The target is thioredoxin from Alphaproteobacteria, a small protein that reduces disulfide bonds through a Cys-Gly-Pro-Cys motif, and the binder is a nanobody. Every structure and outcome described here is a model's prediction; none has been tested in the laboratory.

Target sequence, thioredoxin: MSIWKKPKKNYTNIRVNMAVLNISDHDFEEKVLKDKNIVLCDFWAEWCGPCKQISPILEELSEELQENKIMIAKVNIDDNPETPSKFGIMSIPTLLLFKEGKLVSTQVGLQQKKDLKSWIETYI

Binder sequence, starting design: QVQLQESGGGLVQAGGSLRLSCAASGNIGIIIYAGWYRQAPGKERELVAGIPLSGSTNYADSVKGRFTISRDNAKNTVYLQMNSLKPEDTAVYYCAVYVRYSGYPGREYAYWGQGTQVTVSS

In silico complex, binder last:
């Protein structure tokens, strides 16, 4: 009895997820301010507990809203101290929502997925 | 609600040492993270060293092996020991802390000092 083997599927698939990017002080203008779509900037750090709770929520939202061309820009404040200073970030996590390169809304602190999704959808 | 006071800066010859201190006062809560940052003339601010409440300290590559960050929780004070100083270490050095308050568990609040000048002459 010959059973052909299915190719092992990689759990991640070969689909490129362009919706979540790590952004630096040096490429913020090009990747966020010159983007023609919606960009959600997440200011975070490795030592920030609430930031780690919101991160998987943002990844889920990036997949659910992929057809809306929404990018999640993750800005690590330890590696990139200029951008948070420029935008007056006073606590983390802080989420800045940009539309066509303009800051249109801010959410501060840990939020529930439902509330974040509704918030983002207001600007679609 | 937290005030930070840096001290220990000044003028030093290349190869010398300085120790910076950052004393926190006010409604301190729990200091989850403390860091030293610097900004040289004409340059952007950069993280020099960080010390979380739990986990490993981290350092900029340019200072590894020369600088040591530490904290004294009883005094609410953060230190930066700077050895083998180079002219390129010349900058204003800023202390920052991130604080968690029990009534506000969803975020870490940032507080910054006003900075202390370090000048390393050749």
């Amino acid at each position: 009895m010959s059973i052909w083997k299915k190719p092992k599927k990689n759990y991640t698939n070969i689909r490129v997820n362009m919706a979540v990017l790590n952004i630096s002080d040096h490429d913020f203008e090009e990747k966020v301010l010159k983007d023609k779509n919606i960009v959600l900037c997440d200011f975070w750090a490795e030592w920030c507990g609430p930031c780690k709770q919101i991160s998987p929520i943002l990844e889920e939202l990036s997949e659910e809203l992929q057809e809306n061309k929404i990018m999640i820009a993750k800005v690590n404040i330890d590696d990139n101290p200029e951008t948070p200073s420029k935008f007056g970030i006073m606590s983390i996590p802080t989420l800045l929502l940009f539309k066509e390169g303009k800051l249109v809304s801010t959410q501060v602190g840990l939020q529930q997925k439902k509330d974040l999704k509704s918030w983002i959808e207001t600007y679609i | 609600q937290v005030q930070l006071q840096e001290s220990g800066g000044g003028l030093v010859q290349a190869g010398g040492s300085l120790r910076l201190s950052c004393a926190a006062s006010g409604n301190i809560g729990i200091i989850i993270y403390a860091g030293w940052y610097r900004q040289a003339p004409g340059k952007e601010r950069e993280l020099v060293a960080g010390i979380p409440l739990s986990g490993s300290t981290n350092y900029a590559d340019s200072v590894k092996g020369r600088f040591t960050i530490s904290r004294d929780n009883a005094k609410n004070t953060v230190y930066l020991q700077m050895n083998s100083l180079k002219p390129e270490d010349t900058a204003v050095y800023y202390c920052a802390v991130y604080v968690r308050y029990s009534g506000y568990p969803g975020r870490e609040y940032a507080y910054w000092g006003q900075g202390t000048q370090v000048t390393v002459s050749s």

In the starting model, the nanobody sits over the target's Trp47-Cys48-Gly49-Pro50 stretch and the neighboring loops around Asp78, Met90 to Pro93, and Gly109. In CDR1, binder Tyr33 packs against target Trp47 and hydrogen-bonds to target Asp78. In CDR3, binder Tyr98 lies against target Trp47, Ile77 and Ile92, while Glu108 packs on Trp47, Cys48, Pro50 and Ile92. Binder Gly106, Glu108 and Ala110 form backbone-to-backbone hydrogen bonds with target Leu110, Ile92 and Met90, and Arg107 packs on target Ser91, Val108 and Gly109. Framework residues Tyr37, Glu44 and Leu47 add contacts with target Pro81, Glu82 and Asp78. Glu44 also places its negative charge near target Asp25 and Glu82. This design is the first reference.

### Round 1: Tyr33→Ile + Gly106→Leu + Tyr109→Gln

With these three substitutions, predicted binding is greatly reduced, and the reference stays. Tyr33 had stacked on target Trp47 and hydrogen-bonded to Asp78, Gly106 had paired its backbone with target Leu110, and Tyr109 had only grazed Met90 and Ser91. The model no longer places the variant with confidence. Isoleucine cannot supply the side-chain hydrogen bond, which may contribute, but the round cannot divide the blame among three changes.

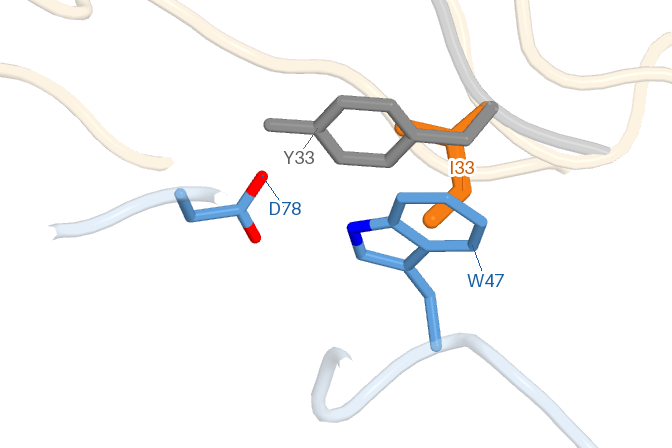
Binder Tyr33→Ile laid onto the earlier pose, with the old side chain in gray, the new one in orange, and target residues Trp47 and Asp78 in blue. Dashes in these pictures mark polar contacts in a single prediction; the description keeps to bonds found in a majority of the models.

### Round 2: Tyr33→Glu + Tyr98→Lys + Glu108→Asp

Predicted binding is again greatly reduced for this trio, so the reference is kept. The substitutions touch three CDR3 and CDR1 residues that all pack on target Trp47; Tyr98 also covers Ile77 and Ile92, and Glu108 also reaches Cys48 and Pro50. No dependable placement survives. A likely factor is that lysine puts a charge where an aromatic ring had met a largely nonpolar patch, although the other two changes could matter as much.

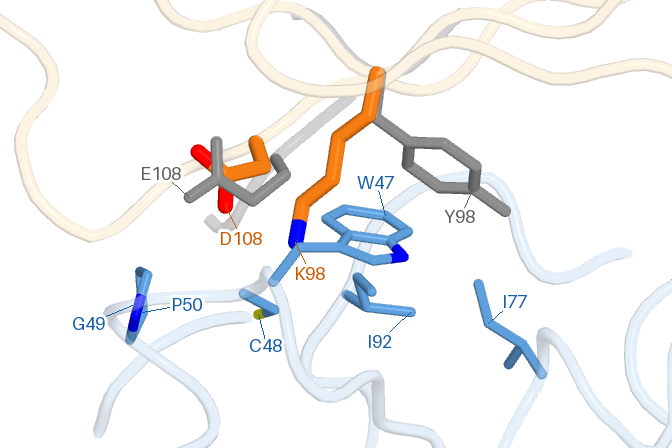
Binder Glu108→Asp and Tyr98→Lys laid onto the earlier pose, near target Trp47, Cys48, Gly49, Pro50, Ile77 and Ile92.

### Round 3: Tyr33→Lys + Tyr98→Met + Glu108→Phe

The same three positions receive different side chains, and predicted binding is greatly reduced once more; the reference does not change. The contacts of Tyr33, Tyr98 and Glu108 with the target can no longer be assigned reliably. Methionine is nonpolar, as this patch would seem to welcome, but it lacks tyrosine's aromatic ring. That may be part of the loss, though the three substitutions remain entangled.

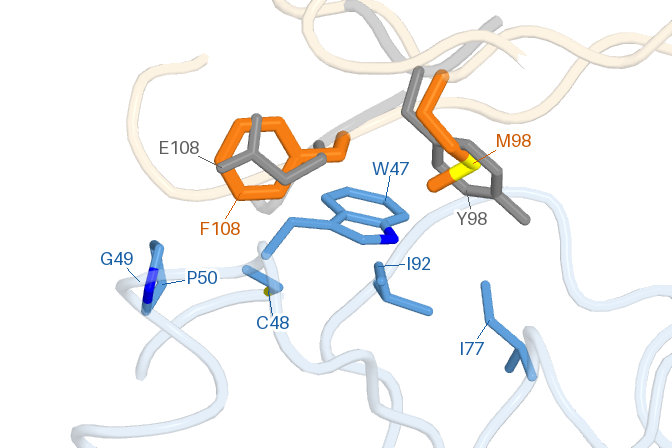
Binder Glu108→Phe and Tyr98→Met, with target Trp47, Cys48, Gly49, Pro50, Ile77 and Ile92.

### Round 4: Tyr98→Thr

This single substitution leaves predicted binding greatly reduced, and the reference stands. Here the effect belongs to one position. Tyr98 in CDR3 had packed on target Trp47, Ile77 and Ile92, and with threonine the model loses its confident placement of the nanobody. The probable reason is size and aromaticity: threonine is too small to cover the surface that the tyrosine ring had covered.

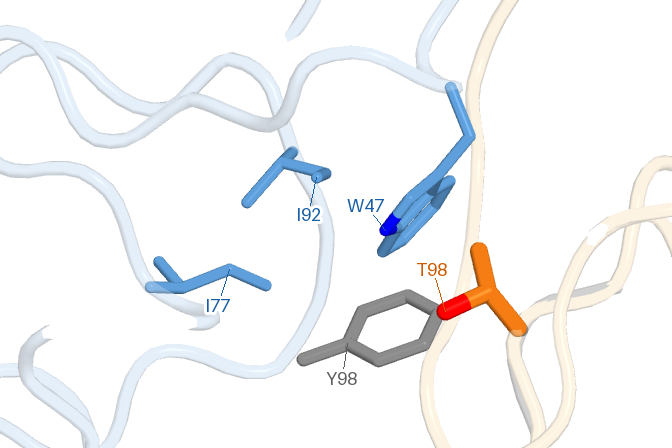
Binder Tyr98→Thr laid onto the earlier pose, beside target Trp47, Ile77 and Ile92.

### Round 5: Tyr33→Gly + Arg100→Glu + Arg107→Gly

Predicted binding is greatly reduced by this combination, which is set aside. Tyr33 had contacted target Trp47 and Asp78, Arg107 had packed on Ser91, Val108 and Gly109, and Arg100 had made only slight contact with Gly49 and Pro50. The variant has no trustworthy pose. Two glycines remove two whole side chains, a plausible source of the loss, but the charge reversal at position 100 cannot be excluded.

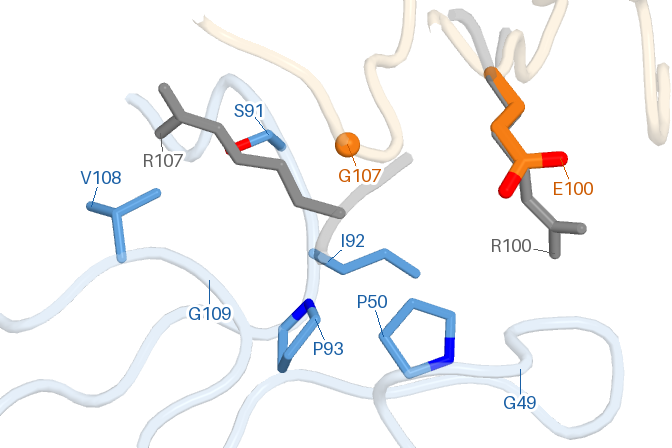
Binder Arg107→Gly and Arg100→Glu laid onto the earlier pose, near target Gly49, Pro50, Ser91, Ile92, Pro93, Val108 and Gly109.

### Round 6: Arg107→Ala

Predicted binding is greatly improved by this one substitution, and the variant becomes the new reference. Arg107 had packed on target Ser91, Val108 and Gly109. Alanine makes only light contact, with Pro50, Ser91, Ile92, Pro93 and Gly109. Contact alone therefore does not explain the gain. One inference is that a small, uncharged side chain suits this mostly uncharged surface better than a long, positively charged one.

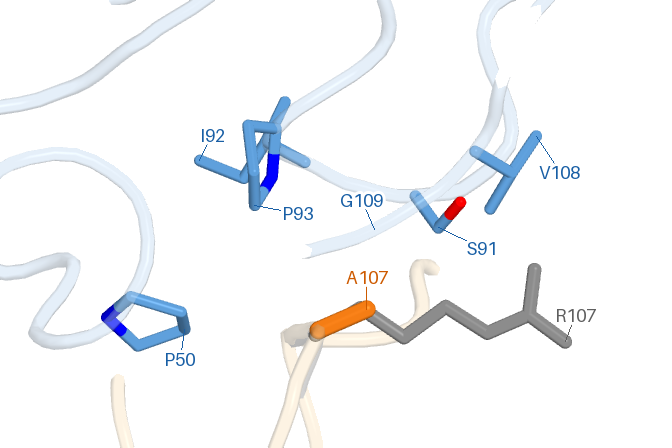
Binder Arg107→Ala, with target Pro50, Ser91, Ile92, Pro93, Val108 and Gly109.

### Round 7: Tyr33→Arg + Pro105→Leu

Measured against the Ala107 reference, this pair leaves predicted binding greatly reduced, and it is not carried forward. Tyr33 again gives up its packing on target Trp47 and its hydrogen bond to Asp78, while Pro105 had merely brushed Pro50. The modelled complex loses its definition. Arginine's positive charge might have been expected to suit Asp78, yet any such attraction does not rescue the pair. The contacts do not show which change does the harm.

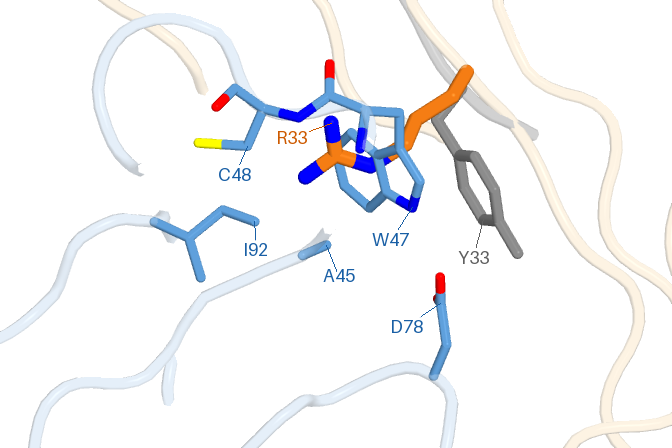
Binder Tyr33→Arg laid onto the earlier pose, near target Ala45, Trp47, Cys48, Asp78 and Ile92.

### Round 8: Ile32→Met + Tyr33→Arg + Tyr98→His

Predicted binding is greatly reduced here too, and the Ala107 reference remains. Ile32 had only skimmed target Trp47, whereas Tyr33 and Tyr98 had both packed on it. The model cannot settle on a pose. Histidine keeps a ring at position 98, but a smaller and more polar one, which probably suits Trp47, Ile77 and Ile92 less well. The arginine and methionine may also contribute.

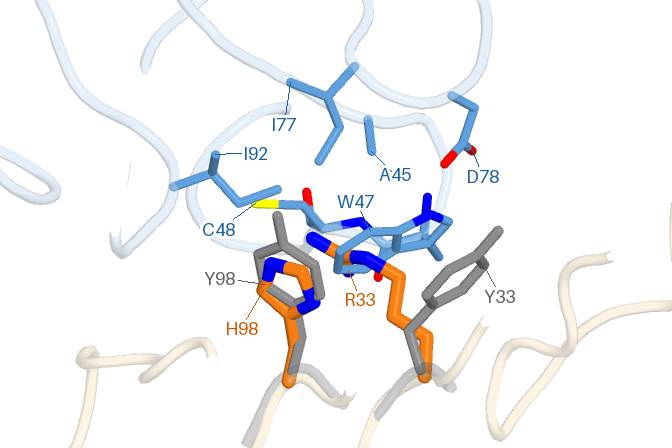
Binder Tyr98→His and Tyr33→Arg laid onto the earlier pose, with target Ala45, Trp47, Cys48, Ile77, Asp78 and Ile92.

### Round 9: Ala107→Gly + Glu108→Asp

These neighboring CDR3 substitutions give greatly reduced predicted binding, so the reference holds. Ala107 had touched the target lightly, while Glu108 had packed on Trp47, Cys48, Pro50 and Ile92 and paired its backbone with Ile92. Neither set of contacts persists with confidence. Aspartate is shorter than glutamate and glycine is more flexible than alanine; either property could unsettle the loop, and the round does not separate them.

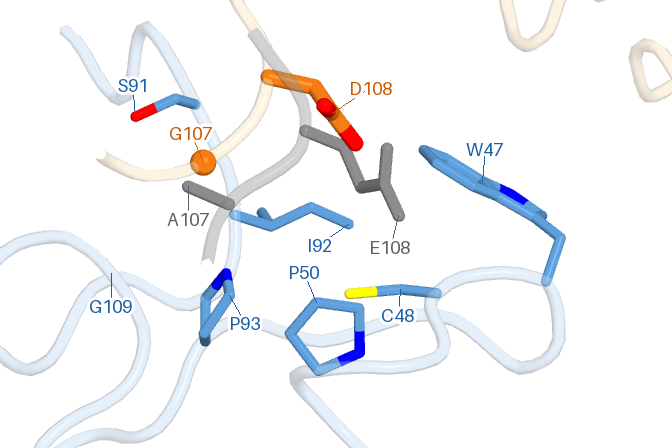
Binder Glu108→Asp and Ala107→Gly, near target Trp47, Cys48, Pro50, Ser91, Ile92, Pro93 and Gly109.

### Round 10: Ala110→Val

Predicted binding is greatly reduced by this lone substitution, and the reference is unchanged. Valine keeps both of alanine's contacts with target Met90, the backbone hydrogen bond and the packing. What disappears is elsewhere: framework Tyr37 no longer packs on target Pro81. Valine's extra bulk may shift the binder slightly, but the listed contacts do not fully account for so large a drop.

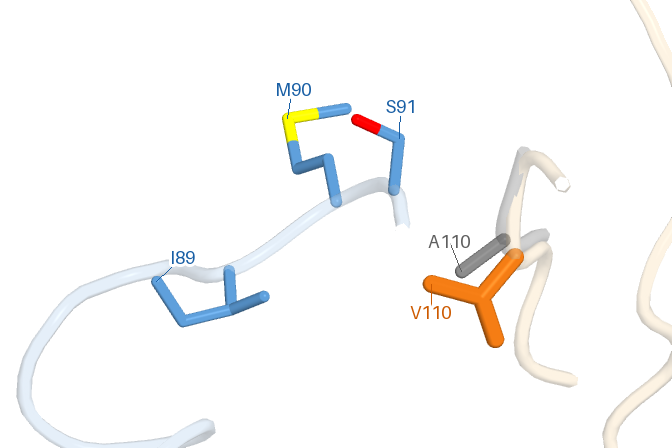
Binder Ala110→Val, with target Ile89, Met90 and Ser91.

### Round 11: Glu108→Phe + Ala110→Gly

For this pair, predicted binding is greatly reduced, and the reference is retained. Phe108 keeps the backbone hydrogen bond with target Ile92 but packs only on Pro50, losing Trp47, Cys48 and Ile92. Gly110 loses both its hydrogen bond and its packing on Met90. Phenylalanine's rigid bulk may fit poorly in the space glutamate had occupied, while glycine offers no side chain to pack. The two effects cannot be weighed separately.

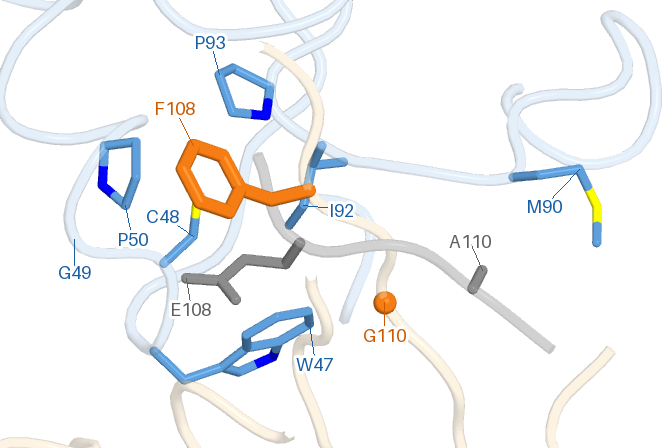
Binder Glu108→Phe and Ala110→Gly, near target Trp47, Cys48, Gly49, Pro50, Met90, Ile92 and Pro93.

### Round 12: Asn58→Tyr

Predicted binding is reduced, plainly though less drastically than in the preceding round, and the reference stays. Position 58, in CDR2, has no steady contact with the target either before or after the substitution. The visible change is at binder Tyr33, which loses its hydrogen bond to target Asp78. The larger tyrosine may disturb that neighborhood indirectly while earning no contact of its own.

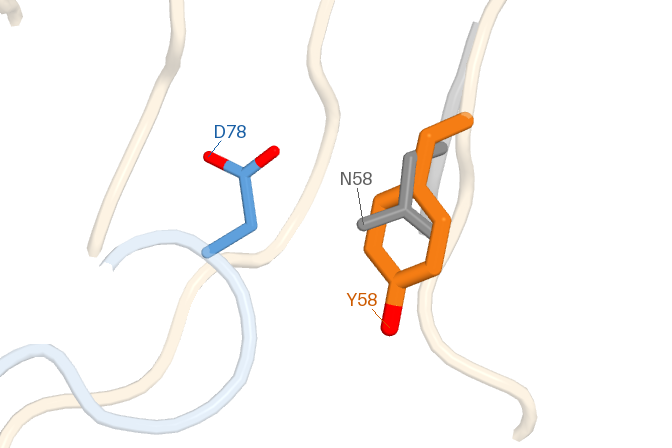
Binder Asn58→Tyr, with target Asp78.

### Round 13: Tyr33→Asn + Asn58→Lys

Together these substitutions leave predicted binding improved, and the pair joins Ala107 in the new reference. Asn33 still packs on target Trp47 but gives up the hydrogen bond to Asp78. Lys58 gains a salt bridge with target Asp79, and Ile32 now packs on Trp47, while Glu108 loses its packing on Trp47 and Pro50. The new pairing of opposite charges is a reasonable explanation for the gain, though the share due to Asn33 is unknown.

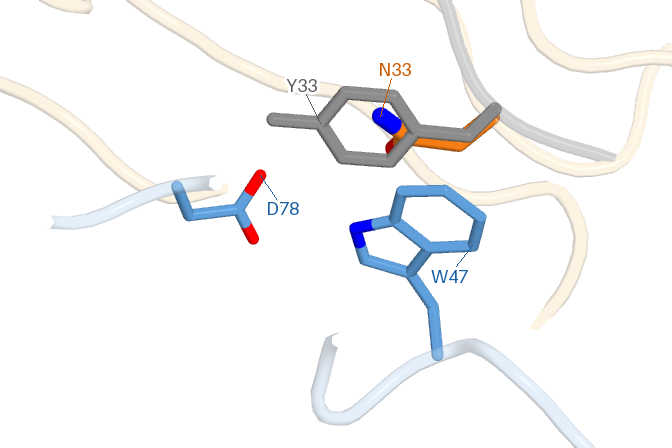
Binder Tyr33→Asn, beside target Trp47 and Asp78.

### Round 14: Gly106→Pro

Against the updated reference, predicted binding is greatly reduced, and proline is not kept. Gly106 had formed a backbone-to-backbone hydrogen bond with target Leu110, and the model now finds no reliable arrangement in which to judge it. Proline is much more rigid than glycine and lacks the backbone N-H of other residues, so it probably disrupts this part of CDR3.

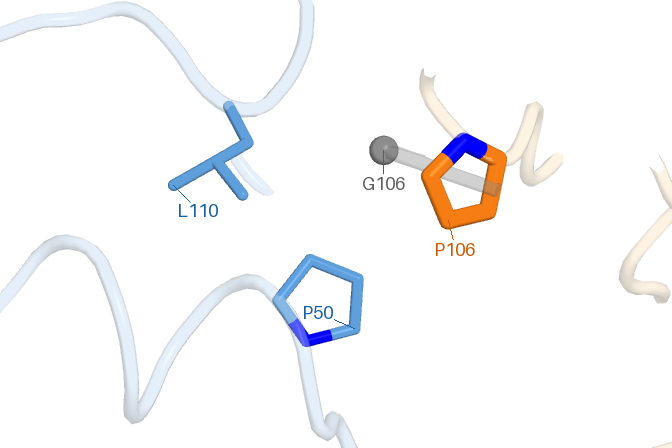
Binder Gly106→Pro laid onto the earlier pose, near target Pro50 and Leu110.

### Round 15: Gly106→Leu

Tested alone, leucine at this position also leaves predicted binding greatly reduced, and the reference persists. The backbone pairing with target Leu110 is again lost from any confident model. Unlike proline, leucine retains its backbone N-H, so bulk is the likelier problem: glycine has no side chain to accommodate, and leucine has a large one.

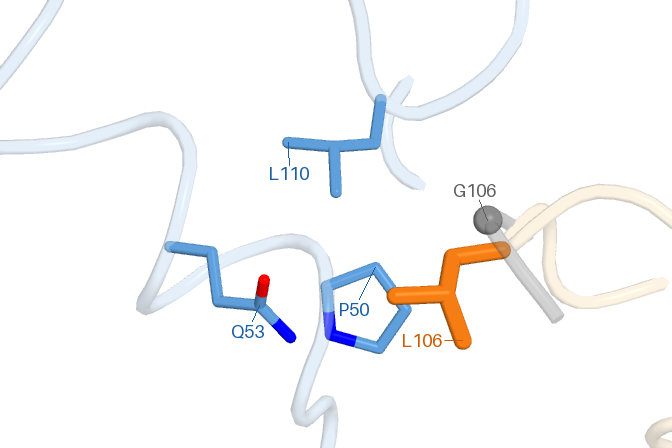
Binder Gly106→Leu laid onto the earlier pose, with target Pro50, Gln53 and Leu110.

### Round 16: Tyr98→Leu + Arg100→Leu

Predicted binding is greatly reduced by the two leucines, which are discarded. Tyr98 had packed on target Trp47, Ile77 and Ile92; Arg100 had only lightly touched Gly49. The binder's placement becomes uncertain. Leucine is nonpolar but not aromatic, and it may not replace the broad face of tyrosine, although the second substitution leaves some doubt.

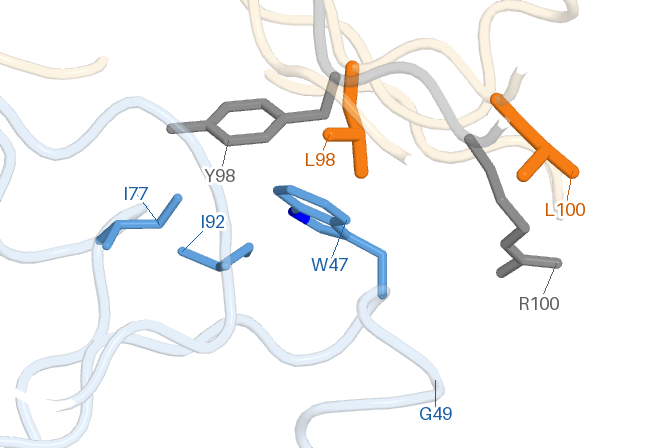
Binder Tyr98→Leu and Arg100→Leu laid onto the earlier pose, near target Trp47, Gly49, Ile77 and Ile92.

### Round 17: Gly106→Asp + Ala110→Thr

This pair gives greatly reduced predicted binding, and the reference carries on unaltered. Both positions had held backbone hydrogen bonds, Gly106 with target Leu110 and Ala110 with target Met90, and neither can now be modelled confidently. Each replacement is bulkier than the original, which may crowd the close backbone pairing, but the pair cannot reveal which matters more.

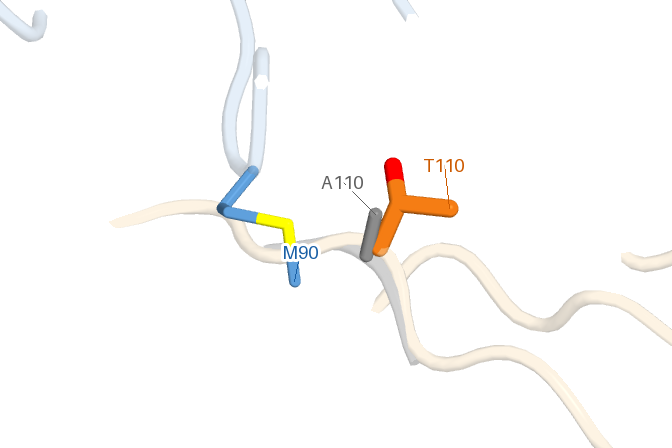
Binder Ala110→Thr laid onto the earlier pose, with target Met90.

### Round 18: Ala34→Met + Tyr104→Ser + Glu108→Leu

Predicted binding is improved by this trio, which becomes the reference. Positions 34 and 104 have no steady target contact before or after. Glu108 had packed only on target Cys48; Leu108 packs on Trp47 and Cys48 and keeps the backbone hydrogen bond with Ile92. Lys58 also gains packing on Asp78, while Ile32 loses Trp47. A nonpolar leucine plausibly suits this patch better than a charged glutamate, but the other two substitutions may share the credit.

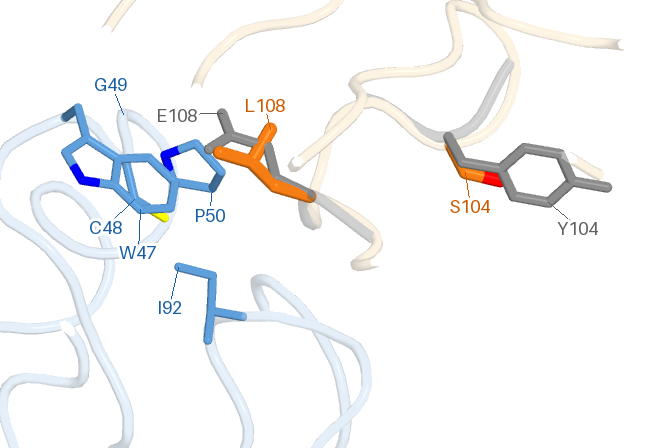
Binder Glu108→Leu and Tyr104→Ser, near target Trp47, Cys48, Gly49, Pro50 and Ile92.

### The final design

The best design overall is the one from the last round. It carries Tyr33→Asn, Ala34→Met, Asn58→Lys, Tyr104→Ser, Arg107→Ala and Glu108→Leu, and its predicted binding is greatly improved over the starting design.

Binder sequence, final design: QVQLQESGGGLVQAGGSLRLSCAASGNIGIIINMGWYRQAPGKERELVAGIPLSGSTKYADSVKGRFTISRDNAKNTVYLQMNSLKPEDTAVYYCAVYVRYSGSPGALYAYWGQGTQVTVSS

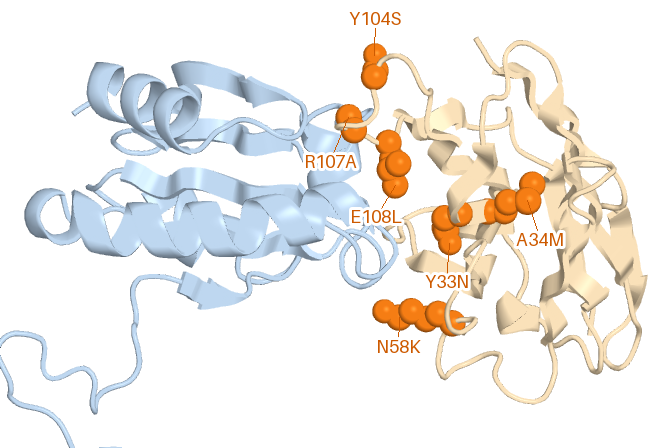
The whole final complex, with the target in pale blue, the binder in pale orange, and the side chains that differ from the start as orange spheres.

### What this target wants from a binder

The predictions favor a CDR3 that lies closely against the target's Trp47 region and pairs its backbone with the nearby strands and loops. Position 98 calls for tyrosine: threonine alone fails, and lysine, methionine, histidine and leucine all fail in combinations. Its large aromatic side chain covers target Trp47, Ile77 and Ile92.

Position 106 favors glycine, since leucine and proline each fail alone and aspartate fails in a pair. Position 110 favors alanine, which pairs with target Met90; valine fails alone, while glycine and threonine fail only in company. At position 107, small and uncharged alanine is clearly preferred to arginine, but glycine there has only appeared in failing combinations.

Position 108 appears to suit a nonpolar side chain of moderate size. Leucine belongs to an improving trio, whereas phenylalanine and aspartate occur only in losing combinations. Position 58 seems to reward a positive charge facing target Asp79 and Asp78, with lysine part of an improving pair and tyrosine alone unfavorable.

Position 33 is less settled. Asparagine is accepted alongside Lys58 even without the hydrogen bond to target Asp78, while isoleucine, glutamate, lysine, glycine and arginine were tried only with other changes that also failed. On these predictions, the things to avoid are bulk at positions 106 and 110, loss of the aromatic ring at 98, and a long charged side chain at 107.